User: Which surface of the target does this nanobody cover? The target is a DUF429 domain-containing protein from Bacteroidota.

Target sequence: MRVAGIDYGSKHAGTTVVAGFNGSSITLVQSAKKEDADLFILKWARQYHPAFIFLDAPLSLPGKYRYPDHYEDYFYRKADRALGAMSPMFLGGLSARAMQLAEQLRAMNIEVWEAYPAYLAKILELGPERYKKREEDIPAIRQQLEAHLPEGCCPERVSSWHQIDALLALITGLRYSRKEHLTFGQVEEGLIIV

Starting nanobody: QVQLVESGGGLVQAGGSLRLSCAASGFTSNIILTHWYRQAPGKEREWVAAIIIDDGSTHYADSVKGRFTISRDNAKNTVYLQMNSLKPEDTAVYYCNVDKQVGKRSREEYWGQGTQVTVSS

In silico complex, binder last:
Amino acid sequence: MRVAGIDYGSKHAGTTVVAGFNGSSITLVQSAKKEDADLFILKWARQYHPAFIFLDAPLSLPGKYRYPDHYEDYFYRKADRALGAMSPMFLGGLSARAMQLAEQLRAMNIEVWEAYPAYLAKILELGPERYKKREEDIPAIRQQLEAHLPEGCCPERVSSWHQIDALLALITGLRYSRKEHLTFGQVEEGLIIV
Amino acid sequence: QVQLVESGGGLVQAGGSLRLSCAASGFTSNIILTHWYRQAPGKEREWVAAIIIDDGSTHYADSVKGRFTISRDNAKNTVYLQMNSLKPEDTAVYYCNVDKQVGKRSREEYWGQGTQVTVSS
Repeated sequence: MRVAGIDYGSKHAGTTVVAGFNGSSITLVQSAKKEDADLFILKWARQYHPAFIFLDAPLSLPGKYRYPDHYEDYFYRKADRALGAMSPMFLGGLSARAMQLAEQLRAMNIEVWEAYPAYLAKILELGPERYKKREEDIPAIRQQLEAHLPEGCCPERVSSWHQIDALLALITGLRYSRKEHLTFGQVEEGLIIV
Repeated sequence: QVQLVESGGGLVQAGGSLRLSCAASGFTSNIILTHWYRQAPGKEREWVAAIIIDDGSTHYADSVKGRFTISRDNAKNTVYLQMNSLKPEDTAVYYCNVDKQVGKRSREEYWGQGTQVTVSS
């Protein structure tokens, strides 16, 4: 079963990374600068046909907007507050882009879940003093991730925190398939898988 | 590092007014919004008001709308809560809270130590 994790970046910055697992190997692919990251993902998904994508971006808004009698918070979902995530309302166009992209991927019969690598990094004990602090620590973090990926599958060339976060999103998907994942939030407002 | 200091609390009779201040030091460009929260004895902390730093837009809880006004003074890095028509149920410790964006979608939050507001009937 094919599963992917995606570190979802700005539309044209070339910082969007897809980590795909096909059952035997992991590939990392990255958007180019000035390339439309959403079209890059859609083209990749049409060719790869993953069953599941774990996307590092908000896939919903606070429940106040759909269920005003049941939710009070205009800014945060319960999942956001539980995980220390920034409000979907303050991420520029990222939340809107991600929700539209997820709809398009689901129309291709791909199951799409929201992931949050930063909290998974905490669970995996990557260290708050090392994770996303200095590029010189990336090789050590990559080595730690080997224990959480299928044996022999961890990519050898990992040179950015975007690639680390894509691998963490993929690890979320692998944890999900083994039922070892954590779920945060409420179904009606949106769940985050870790 | 952002530090928050609240002031302006005190004892006031119902119908009175108070102005709370939240002075920030160590301010950075990544601060997104400032909130006021309050906590009455034996109750959960509740949200009161917010101001979005970038555009100055404001939001209020239904229980205080029309009575409270949040504002800011950019020159002093200070956010205010003007509280008018105070009621005994407004009695609480009032906390300033700041959300700072970290990286793509993480947040760090900072809390002040709180300032007591007591409204006598």

Advisor: It covers a patch made largely of loops. The binder's CDR1 and CDR2 meet target F75 and F90, while CDR3 runs past target Y76, G84 to M86 and Y116 and reaches the acidic D7, D56 and E114. Numbering is sequential along each chain, not an antibody scheme. All structures and outcomes here are computed from models of the interface, not measured.

User: Does the binder with L33→M and K104→R still hold onto the target as well as before?

Advisor: No, it is predicted to hold less well. Binder R104 keeps lysine's salt bridges to target D7 and D56, but loses the hydrogen bond to the D56 backbone and contact with L94. Binder M33 adds target F75 alongside F90, while binder A50 loses F75. The broader arginine tip may fit poorly, though either mutation could be responsible.

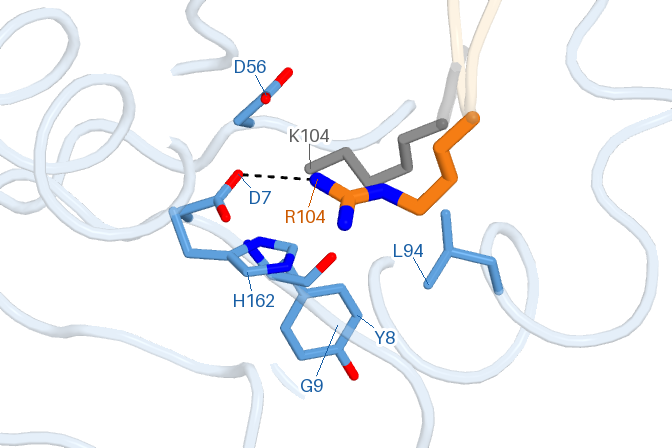
Binder K104→R near target D7, Y8, D56 and L94, with the old side chain gray, the new one orange and target residues blue. Only one of the repeated predictions is pictured each time, with dashes for its possible hydrogen bonds; the text goes by what most predictions agree on, which may be fewer bonds.

User: Is the R107→L variant predicted to bind more weakly than the running best, or more strongly?

Advisor: More weakly, according to the prediction. Leucine removes a positive charge near target R81 and still touches Y76, A85 and M86, but gives up packing against G84 and a hydrogen bond to the A85 backbone. It may be too short to fill this spot.

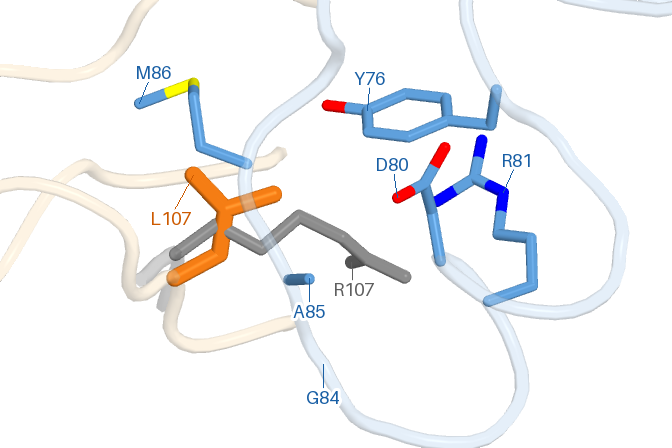
Binder R107→L beside target Y76, R81, G84, A85 and M86.

User: With H59→F and R105→D, does the binder become less sticky?

Advisor: Yes, far less sticky in the prediction, and it docks differently. Binder R105 forms salt bridges with target D56 and E114, where aspartate would probably be repelled. In the new pose, binder D105 pairs with target K132, and binder F59 lies against target L182 and F184 instead of F75. Charge reversal is the likelier cause, but it is not isolated.

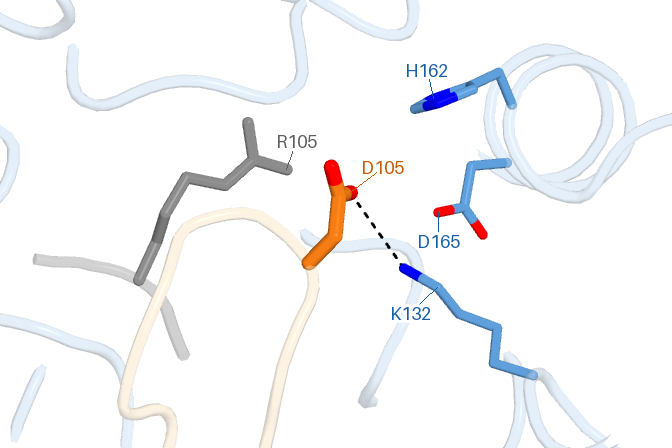
Binder R105→D near target K132, H162 and D165, with the old binder laid onto the new pose.

User: Would R105→F with S106→T make the binder better?

Advisor: Probably not; it looks far worse, and the model cannot place it reliably. Originally, binder R105 combines its salt bridges with packing against target P58, L91 and Y116, and binder S106 hydrogen-bonds to Y116. Threonine keeps a hydroxyl, whereas phenylalanine cannot pair with acids, so I suspect position 105.

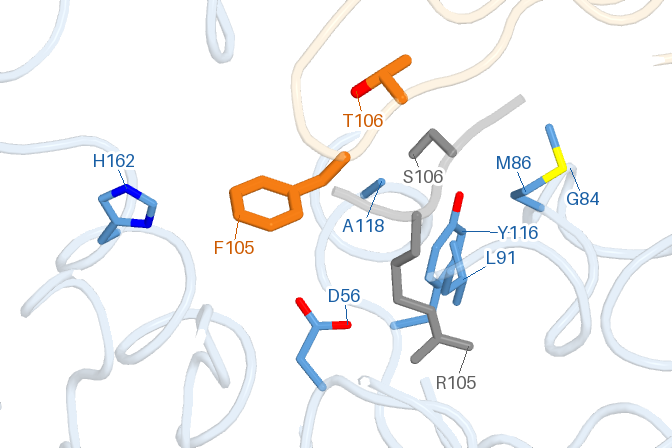
Binder R105→F and S106→T near target D56, M86, L91 and Y116, with the variant laid onto the earlier pose.

User: Say whether R107→Y raises predicted binding.

Advisor: It does in the prediction, and this variant becomes the running best. Like arginine, binder Y107 lies against target Y76, G84, A85 and M86 and keeps the backbone hydrogen bond with G84. It also replaces the like-charge encounter with target R81 with a hydrogen bond. Leucine removes the charge too, so the gain plausibly comes from tyrosine's broad ring and polar tip.

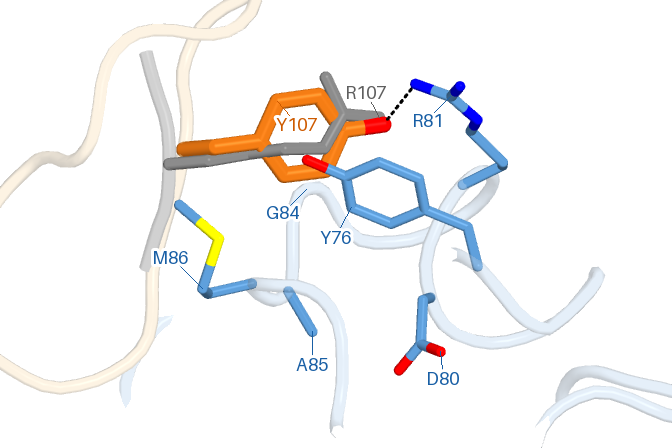
Binder R107→Y beside target Y76, R81, G84, A85 and M86.

User: Any computed binding penalty from D99→W with R105→N?

Advisor: Yes, a large predicted penalty, with no dependable docking. Binder D99 offers a hydrogen bond to target Y76 and a salt bridge to R81, and bulky tryptophan cannot supply that charge. Asparagine at binder 105 lacks arginine's reach and charge for target D56 and E114. Either loss might be enough.

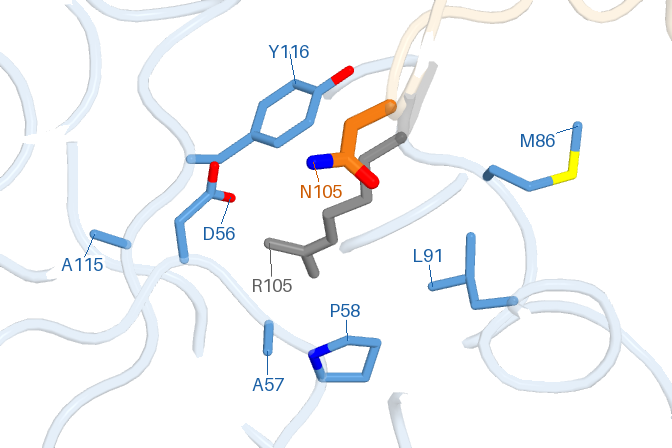
Binder R105→N near target D56, P58, M86 and Y116, with the variant laid onto the earlier pose.

User: With Q101→L and S106→T, does the binder hold on as well as before?

Advisor: Yes, and the prediction is even better, so both mutations carry forward. Binder L101 touches target M86 as glutamine does, and binder T106 retains the hydrogen bond to target Y116. Binder I32 gains contact with M86, although binder R105 loses some contact with target D56 and Y116. Leucine may suit the greasy methionine better, but this step cannot divide the credit.

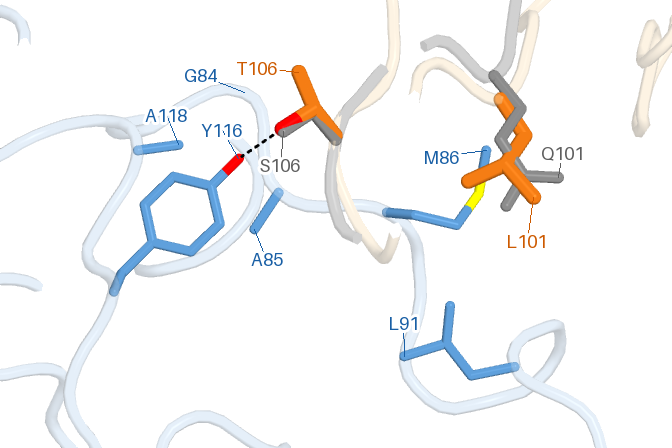
Binder S106→T and Q101→L near target G84, M86, L91 and Y116.

User: Is the variant with L33→S and L101→Y expected to bind more weakly or more strongly?

Advisor: Far more weakly, the prediction says. In the running best, binder L33 rests against target F75 and F90; serine makes no lasting contact. Binder Y101 still meets target M86, but binder K104 loses its hydrogen bonds to the target backbone at Y8 and D56. New framework contacts do not compensate. Lost hydrophobic packing is a plausible cause, though the larger tyrosine may contribute.

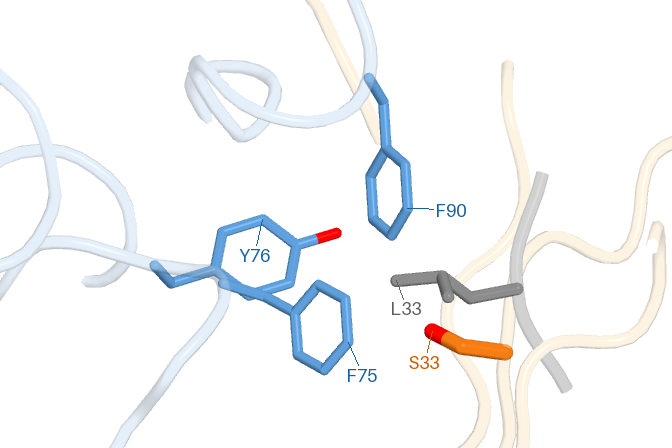
Binder L33→S near target F75, Y76 and F90.

User: Does S57→I make the binder less sticky?

Advisor: No, it is predicted to be about equally sticky, and the running best stays. Neither side chain at this CDR2 position engages the target consistently. Binder H59 gains contact with target Y74, without evident benefit.

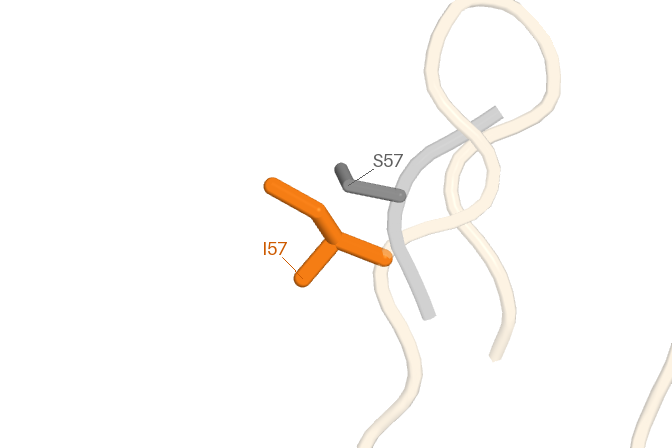
Binder S57→I, with no target residue close enough to be drawn.

User: Would V102→I with E109→G make the binder better?

Advisor: Probably, yes; the prediction improves, and both mutations join the running best. Binder 102 makes no regular target contact either way, and glycine removes binder E109's faint contact with target R81. The salt bridge from binder D99 to R81, which comes and goes between models, is present again. The effect may work through CDR3's shape, and neither mutation can be credited alone.

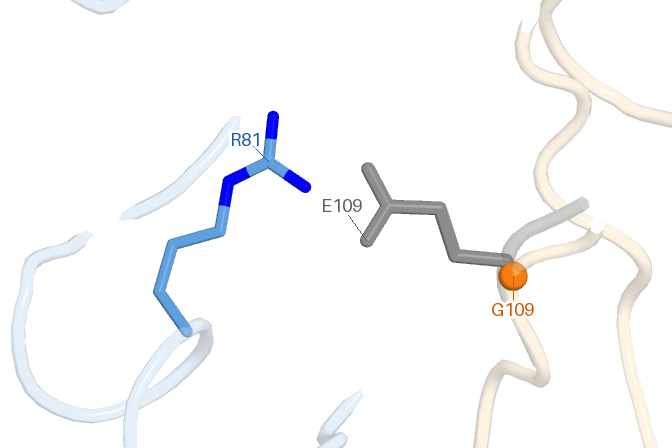
Binder E109→G near target R81.

User: Say whether I31→N with S57→I raises predicted binding.

Advisor: It doesn't; it lowers predicted binding, so neither is kept. Neither position has a persistent target contact before or after, and the contacts leave this drop unexplained.

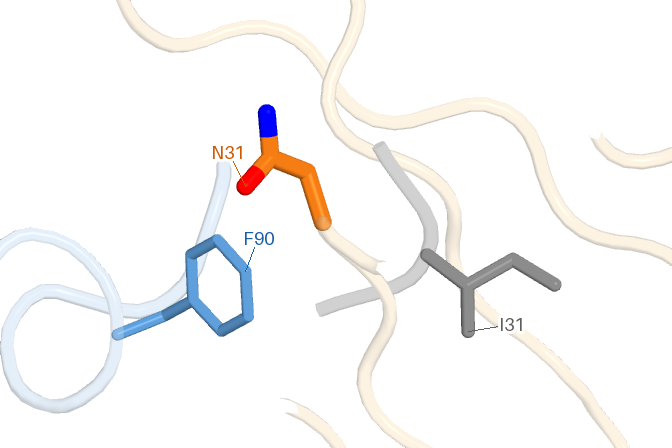
Binder I31→N near target F90, with the old binder laid onto the new pose.

User: Any computed binding penalty from I31→N with D55→S?

Advisor: None is predicted, and no bonus either, so the running best stands. Both positions stay clear of regular contact with the target. Since I31→N and S57→I each appear in a neutral step, neither can simply be blamed for the drop when they are paired.

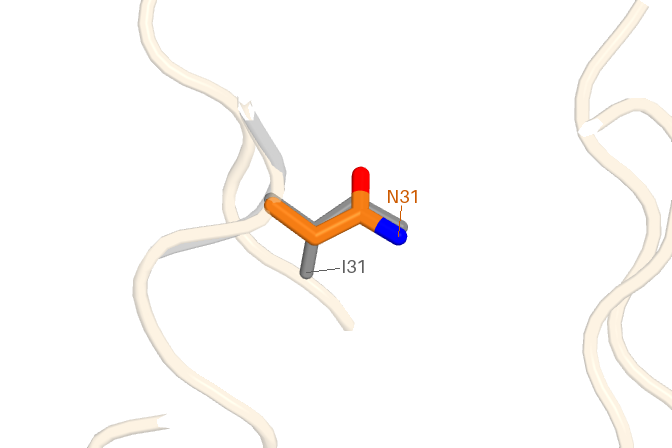
Binder I31→N, with no target residue close enough to be drawn.

User: Does the I32→Y variant hold on as well as the running best?

Advisor: No, it is predicted to hold far less well. Binder I32 nestles against target M86 and F90, whereas tyrosine loses M86 and only grazes F90. Binder I31 and L101 pick up F90 without rescuing the result. The space seems to suit a compact, branched side chain better than a long ring.

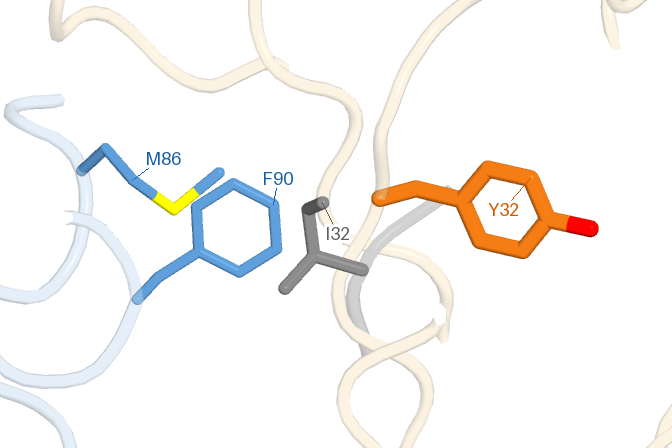
Binder I32→Y beside target M86 and F90.

User: Is the N30→S variant predicted to bind more weakly or more strongly?

Advisor: More weakly, as modelled. Neither residue makes sustained contact with the target, so the interface offers no direct explanation. Asparagine might help shape CDR1, but that is conjecture.

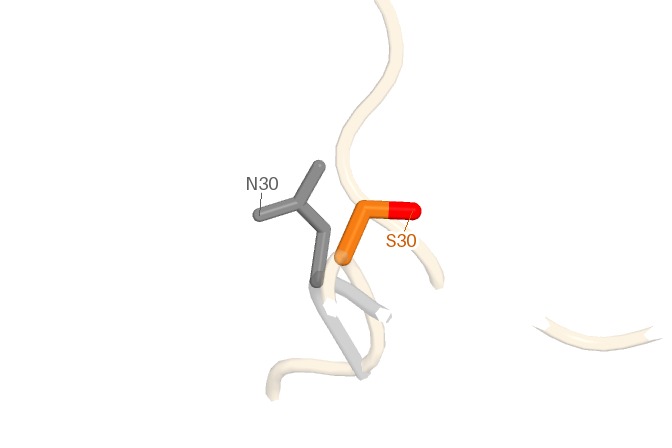
Binder N30→S, with no target residue close enough to be drawn.

User: With T106→V, does the binder become less sticky?

Advisor: Yes, less sticky in the prediction. Valine has nearly threonine's shape but no hydroxyl. Binder 106 loses its hydrogen bond to target Y116 and only brushes G84, M86, Y116 and A118. A new backbone hydrogen bond from binder R105 to Y116 does not make up for it. Serine and threonine both bond to Y116, which suggests the hydroxyl matters.

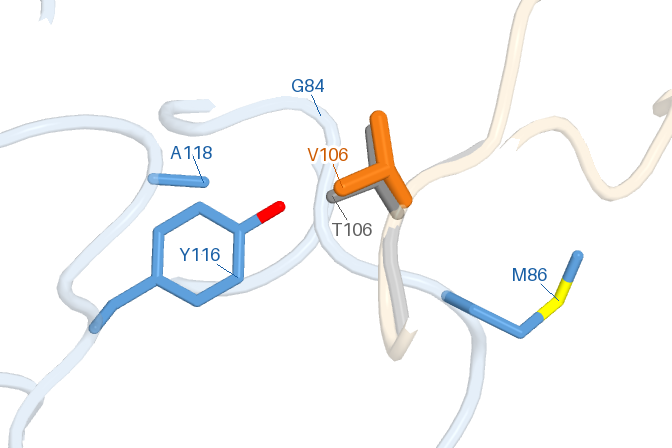
Binder T106→V near target G84, M86, Y116 and A118.

User: Which design comes out best overall, and what does this target want from a binder?

Advisor: The best carries Q101→L, V102→I, S106→T, R107→Y and E109→G, all in CDR3. It is predicted to bind far better than the start, with a confidently modelled interface.

Final nanobody: QVQLVESGGGLVQAGGSLRLSCAASGFTSNIILTHWYRQAPGKEREWVAAIIIDDGSTHYADSVKGRFTISRDNAKNTVYLQMNSLKPEDTAVYYCNVDKLIGKRTYEGYWGQGTQVTVSS

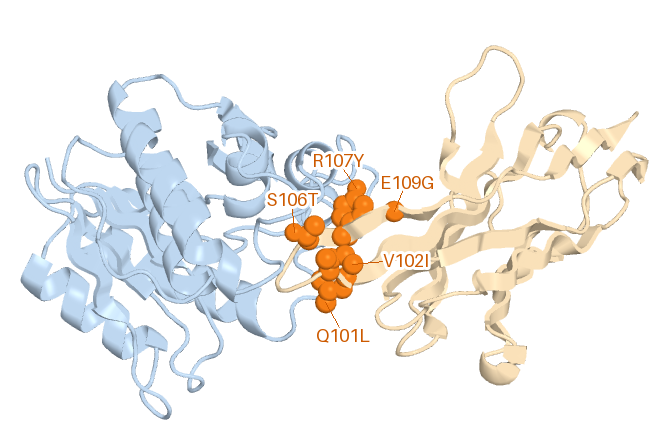
The whole final complex, with the target pale blue, the binder pale orange and side chains that differ from the start as orange spheres.

The predictions favor long, positive side chains reaching the target's acids: binder K104 toward target D7 and D56, and binder R105 toward target D56 and E114. Every variant replacing R105 fares far worse, though each also carries a second mutation. Next to these, they favor a small hydroxyl-bearing residue at binder 106 for target Y116, and tyrosine at 107 to cover target G84 to M86 and bond with R81. Binder D99 supplies a polar, negative partner for target Y76 and R81.

Around target F75, M86 and F90, the favored design uses medium-sized aliphatic residues, binder I32, L33 and L101, supported by CDR2's A50, I52 and H59.

The predictions argue against tyrosine at binder 32, leucine at 107 and valine at 106, and less directly against shrinking L33 or removing the charge at 105. Positions without target contacts also need care, since even replacing binder N30 lowers predicted binding.